Designing a minibinder against a bacterial DinB family protein

The target is a bacterial protein of the DinB family.

Its sequence, which may cover just one domain, is: MDTLLKKSVWQQFGAAIDTLDDALTLCPDHLWTVTMWEDPDDPRYGQFWYIAYHALSWTDLFLTSTYEDFQPPAPFMRGKFPEQPYTKAQIKTYLDHCRGLAQSIIENLTDEKAYEVRKFEWMEPTYLELQLYSMRHLQEHAAQMNLVLGHHGVTGQDWIAKAREKNGLIPPHFQTES

The starting binder, a 75-residue miniprotein, is: MNLNDPRVAAALERMTDEVYERLFGEDADSDDLAEFRALVADYYGLDPDEDIDVDAYSDEEKRRLVRIRVKQLYF

Predicted starting complex, target first:
Amino acid sequence: MDTLLKKSVWQQFGAAIDTLDDALTLCPDHLWTVTMWEDPDDPRYGQFWYIAYHALSWTDLFLTSTYEDFQPPAPFMRGKFPEQPYTKAQIKTYLDHCRGLAQSIIENLTDEKAYEVRKFEWMEPTYLELQLYSMRHLQEHAAQMNLVLGHHGVTGQDWIAKAREKNGLIPPHFQTES
Amino acid sequence: MNLNDPRVAAALERMTDEVYERLFGEDADSDDLAEFRALVADYYGLDPDEDIDVDAYSDEEKRRLVRIRVKQLYF
């Protein structure tokens, strides 16, 4: 796949991940379980912590798996709620995991993989289109999280134009490309 | 997923209906009943060995719990 295309997709996908990461950082402890909207089935579906997890788990599934085979890494559980909200530390660790996967997979994306069709109950995109769909889904939820934070007087939101350098997660001598 | 997309919302309702019919329809068996009991135990944090009375749940409550499981797995 064209190098400019892979870099462009990564830069925008990573920007969406980093936007979610900033929302997690800005969220004070007392807002971690704040209701963003009412859900008719269970209030947790509309809570800040759950929306963060939901956004990341779908990112992971879209990158790495099929609809039928996906299992999130421990401690996350597909198919049931945890007894307590996942912590910010757990969610940030999962975000870092997803970010590393996204960068590796997208920057090394082949034409063969890009054309593979993925099947869902509501759509059958190519893998490439699915990743564009995925980063829009991430950015939408990050925007919802930032809106709720803003309503509660939390400031410091930044517009992230491109994926950030990984200064805190990789030694500086590995940051010459990206 | 974005449930504001009518295709996503329709998929959720279709999959919920399919699971509900499997668990409570005419062809349901003891494994299907055990599956629903496990779902209830997971949702309420109950002991999996606890004797869960399925008949204590209205059809509306059964459908809601099935929809929650479908959402957790697929949405």

The target's site includes an aromatic patch around H54, W58 and W122, an acidic loop carrying D39, D41 and D42, and a loop running from R78 to E83. All structures and binding changes here are computed, and none has been measured. Each candidate makes one replacement in the best design so far.

The first is R69Q, in the binder's third helix, where the arginine rests against target G79 and hydrogen bonds to its backbone. For this variant, predicted affinity holds steady. Glutamine makes no lasting contact, suggesting that the arginine's contribution is small. R69 stays.

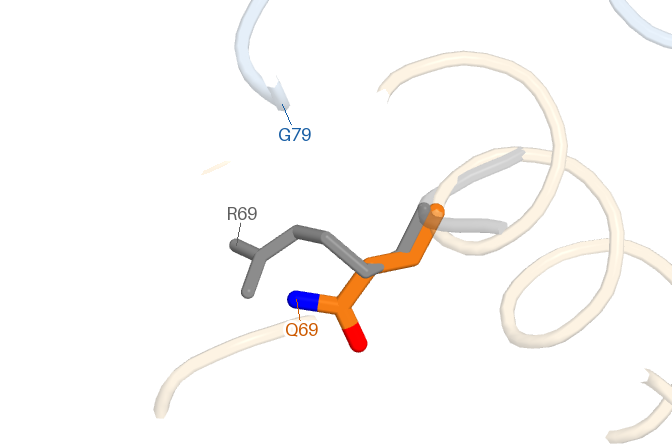
R69Q beside target G79, with the old side chain in gray, the new one in orange and target residues in blue. Here and below, any dashes link polar atoms that lie close in one sampled model; the discussion ignores those that don't recur across predictions.

Y74L replaces a tyrosine that lies against target Y67 and hydrogen bonds to it through the backbone. With Y74L applied, predicted binding is reduced. Leucine touches target Y67 and W122, and its backbone bonds to W58 instead, while binder M1 loses target F62 and Y133. The larger ring may help seat both ends of the binder, and it stays.

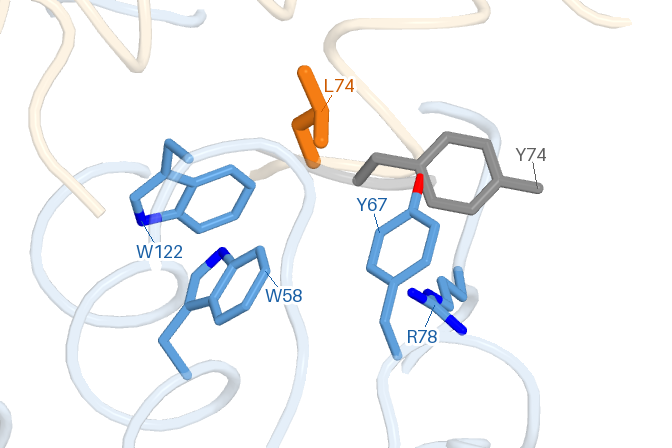
Y74L with target W58, Y67, R78 and W122.

F75K changes the binder's last residue, whose ring meets target W122 while its backbone bonds to H54 and W58. Adding F75K is expected to make binding far weaker. Lysine touches only target Y53, and binder M1 and Y74 also lose contacts. A charged side chain probably suits this aromatic patch poorly, so F75 remains.

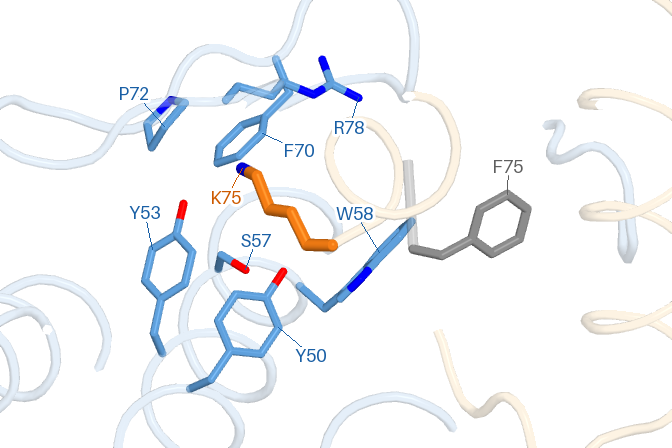
F75K, with the old binder overlaid on the new pose, near target Y50, Y53 and W58.

At the binder's other end, M1Q replaces a methionine nestled among target W58, F62, W122, Y133 and H137. Computed affinity is about unchanged. Glutamine still lies against W58 and W122 and gains hydrogen bonds to Y133 and, through its backbone, H137. These may offset the lost packing, but the replacement is not kept.

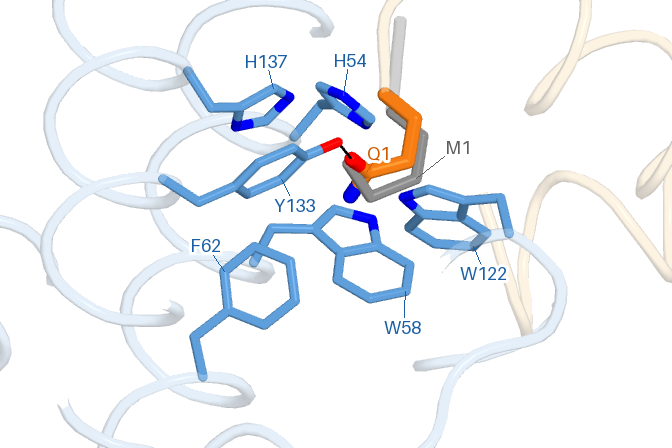
M1Q among target H54, W58, W122, Y133 and H137.

M1K puts lysine into the same aromatic pocket. With it applied, modelled binding is reduced, and methionine stays. The backbone bonds to target H54, H137 and H141, but the packing disappears, as does binder N2's hydrogen bond to target E140. Since glutamine is tolerated, charge is a likelier problem than polarity alone.

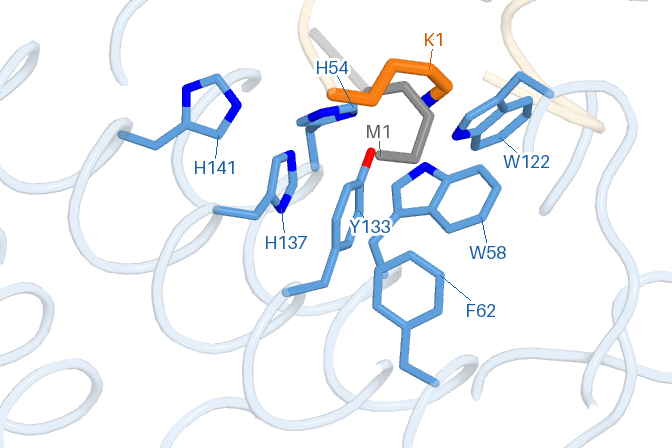
M1K among target H54, W58, H137 and H141.

G45H changes a binder loop glycine that has no consistent contact with the target. Adding G45H is predicted to make binding tighter. Histidine reaches target P82 and E83, probably extending the interface where glycine has no side chain to offer. Although binder Q72 loses a hydrogen bond to target K80, this becomes the best design so far, and G45H carries forward.

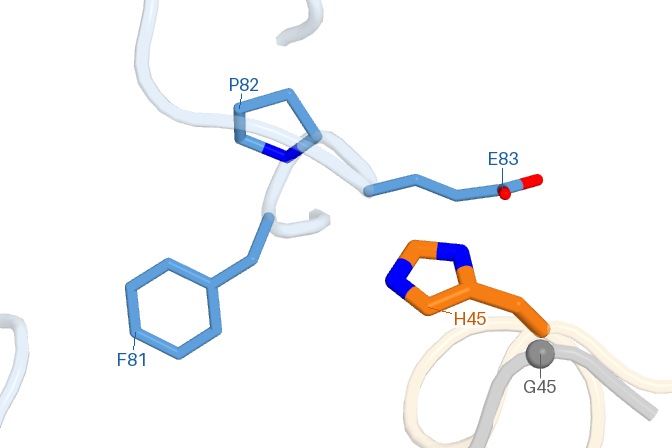
G45H beside target F81, P82 and E83.

L73E replaces a third-helix leucine that leans on target R78 and G79. For this variant, predicted affinity declines, so leucine stays. Glutamate forms a salt bridge with R78 but no longer packs against it. The charge pair may not repay the lost nonpolar contact and the cost of shedding water.

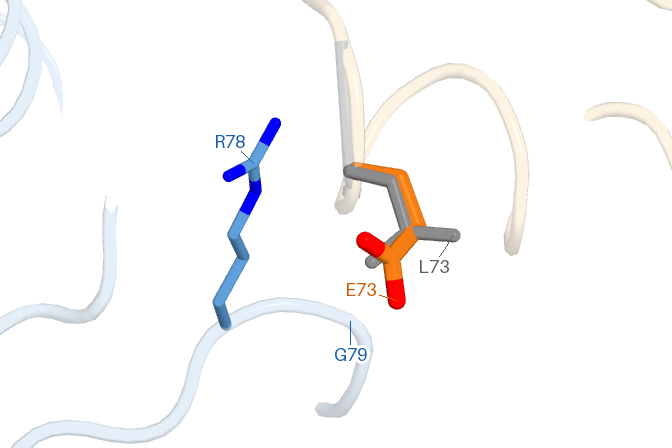
L73E beside target R78 and G79.

R67Y swaps out a binder arginine that touches target D41 and forms a salt bridge with it. With R67Y applied, computed binding is reduced. Tyrosine still touches D41 but cannot pair with its charge, which is the likely cost. Binder A11 also loses target W122, and the candidate is set aside.

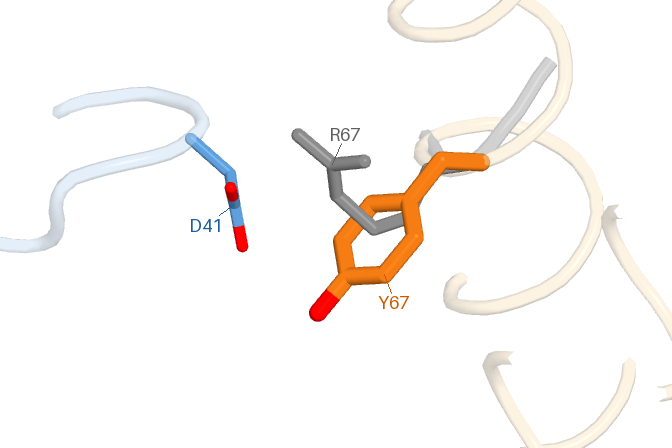
R67Y beside target D41.

In the binder's second helix, D42N alters an aspartate salt-bridged to target K80. Adding D42N is expected to make little difference to binding. Asparagine remains against K80 and bonds to the backbone of target G79, perhaps compensating for the missing charge pair. The aspartate stays.

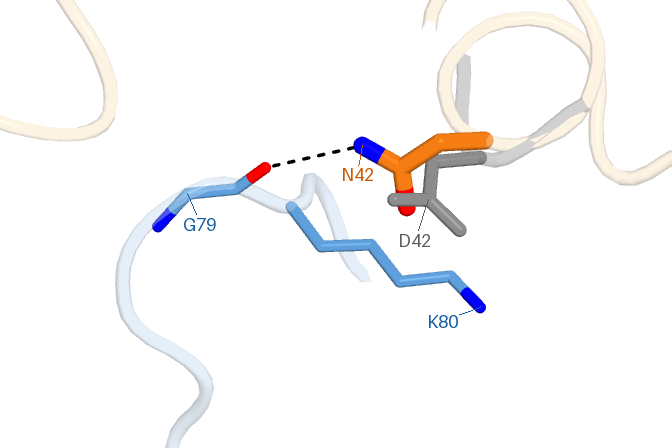
Binder D42N with target G79 and K80.

Next door, Y43F removes the hydroxyl from a tyrosine that hydrogen bonds to the target's D42 and touches its F81. Predicted affinity falls. Phenylalanine preserves the F81 contact but loses the hydrogen bond, which points to the hydroxyl as useful. Y43 is retained.

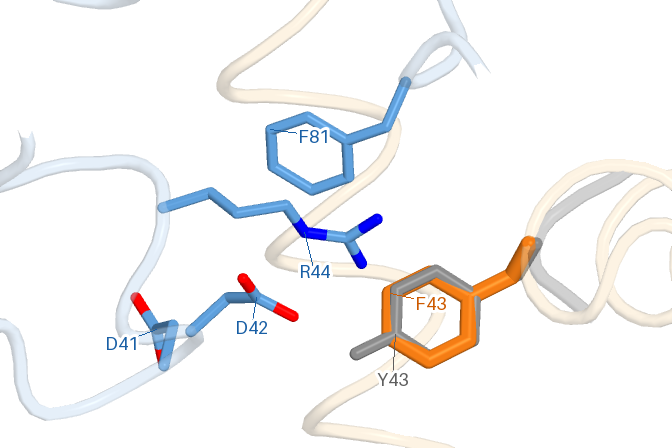
Y43F with target D41, D42, R44 and F81.

R7E reverses the charge of a first-helix residue that only grazes target W122. With R7E applied, modelled binding is maintained. Glutamate likewise just brushes W122, so the position is probably too peripheral for its charge to matter much. R7 stays.

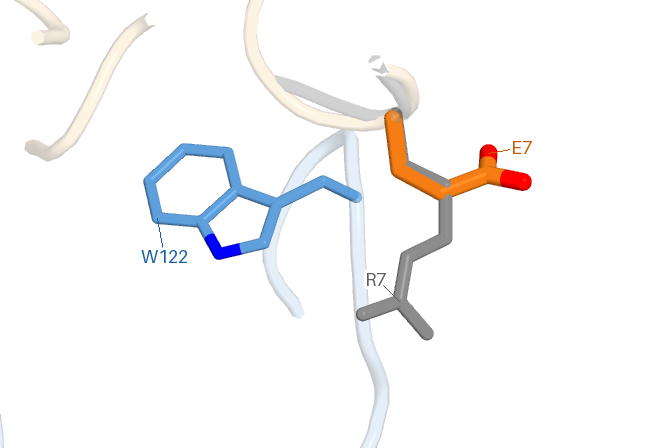
R7E near target W122.

R64K replaces a third-helix arginine that hydrogen bonds to the backbone of target D41. This should leave predicted binding much the same. Lysine rests against D41 without that bond, and retaining a positive charge near the acidic loop may be enough. It is not carried forward.

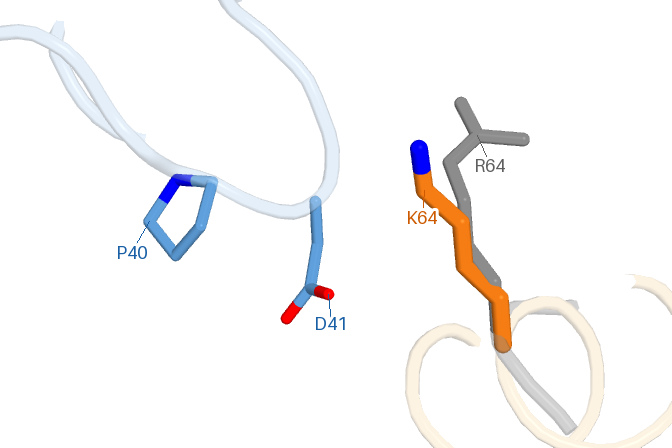
R64K beside target P40 and D41.

K71W changes a lysine that forms salt bridges with target D39 and D41 and lies along Y45. For this variant, computed affinity drops sharply. Tryptophan keeps the Y45 contact but loses the salt bridges, and binder M1 stops packing against target H137. Lost charge pairing is the likely cause, though bulk may contribute. K71 stays.

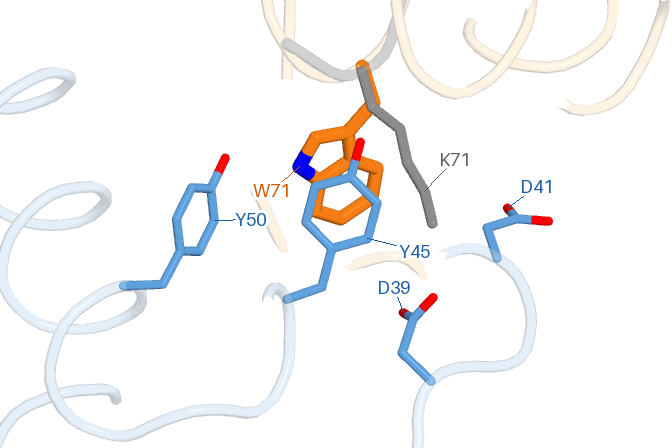
K71W with target D39, D41, Y45 and Y50.

F75I revisits the terminal phenylalanine, which now touches target W122 and bonds to W58 through its backbone. With F75I applied, predicted binding is maintained. Isoleucine preserves these contacts, unlike lysine, suggesting that the position needs hydrophobic character more than a ring. The design keeps F75.

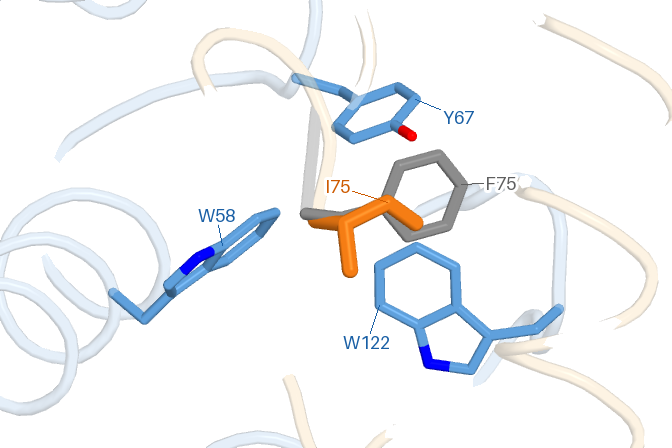
F75I with target W58, Y67 and W122.

R67M puts methionine in place of the binder arginine paired with target D41. Adding it is expected to weaken binding. Like tyrosine, methionine touches D41 without a salt bridge, and binder A11 again loses target W122. Two differently shaped neutral residues faring alike suggests that charge matters here, and R67 remains.

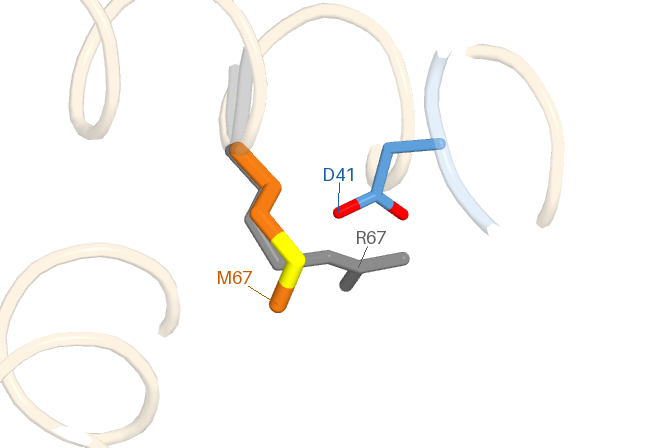
R67M beside target D41.

L73Y brings a ring to the leucine position facing target R78 and G79. Modelled affinity holds steady, and L73 stays. Tyrosine preserves both the packing and the backbone hydrogen bond to R78. Taken with the glutamate result, this suggests that offering R78 a nonpolar surface matters more than exact shape.

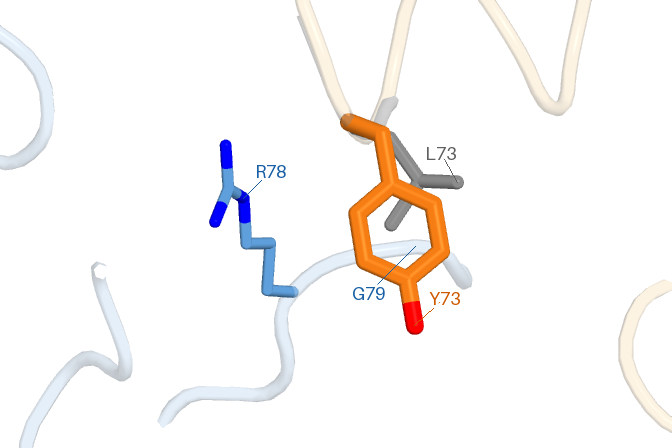
L73Y beside target R78 and G79.

Q72L replaces a third-helix glutamine lying against target G79, K80 and F81. With Q72L applied, predicted binding is enhanced. Leucine keeps those contacts and adds target Y45 and Y50, although binder A11 loses target W122. A nonpolar side chain probably fits among these rings better than an amide does, and the replacement is kept.

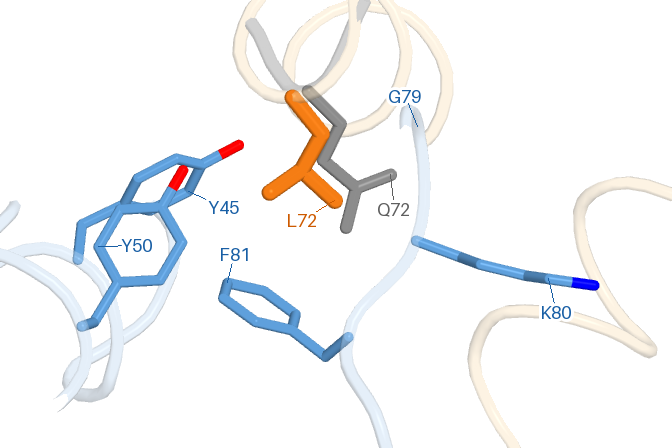
Q72L among target Y45, Y50, G79, K80 and F81.

The best design overall is G45H+Q72L. It is predicted to bind far better than the start, with a confidently modelled interface.

Its sequence is: MNLNDPRVAAALERMTDEVYERLFGEDADSDDLAEFRALVADYYHLDPDEDIDVDAYSDEEKRRLVRIRVKLLYF

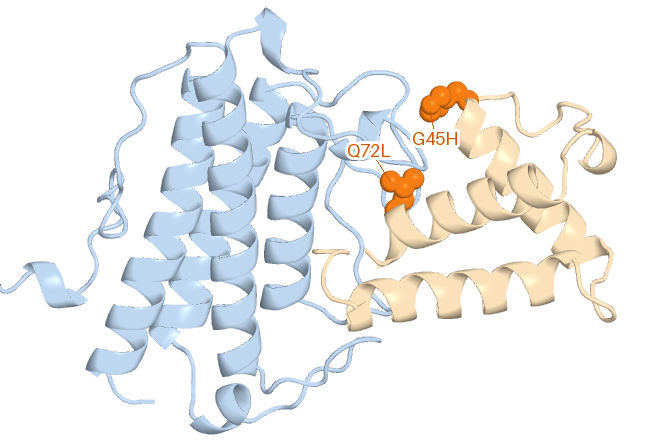
The final complex, with the target in pale blue, the binder in pale orange and the G45H+Q72L side chains as orange spheres.

Against this target, the predictions favor close packing along the loop from R78 to E83. On the binder, that means histidine at 45, leucine at 72, where it also reaches the target's tyrosines, and leucine or tyrosine at 73. Facing the acidic loop, they favor positive charges at binder 67 and especially 71, plus the tyrosine hydroxyl at 43. The aromatic patch suits methionine or glutamine at binder position 1, tyrosine at 74, and phenylalanine or isoleucine at 75.

Binder positions 7, 42, 64 and 69 each tolerate the one replacement tried. What the predictions advise against is lysine at either end of the binder, glutamate at 73, leucine at 74, phenylalanine at 43, and neutral residues in place of R67 or K71.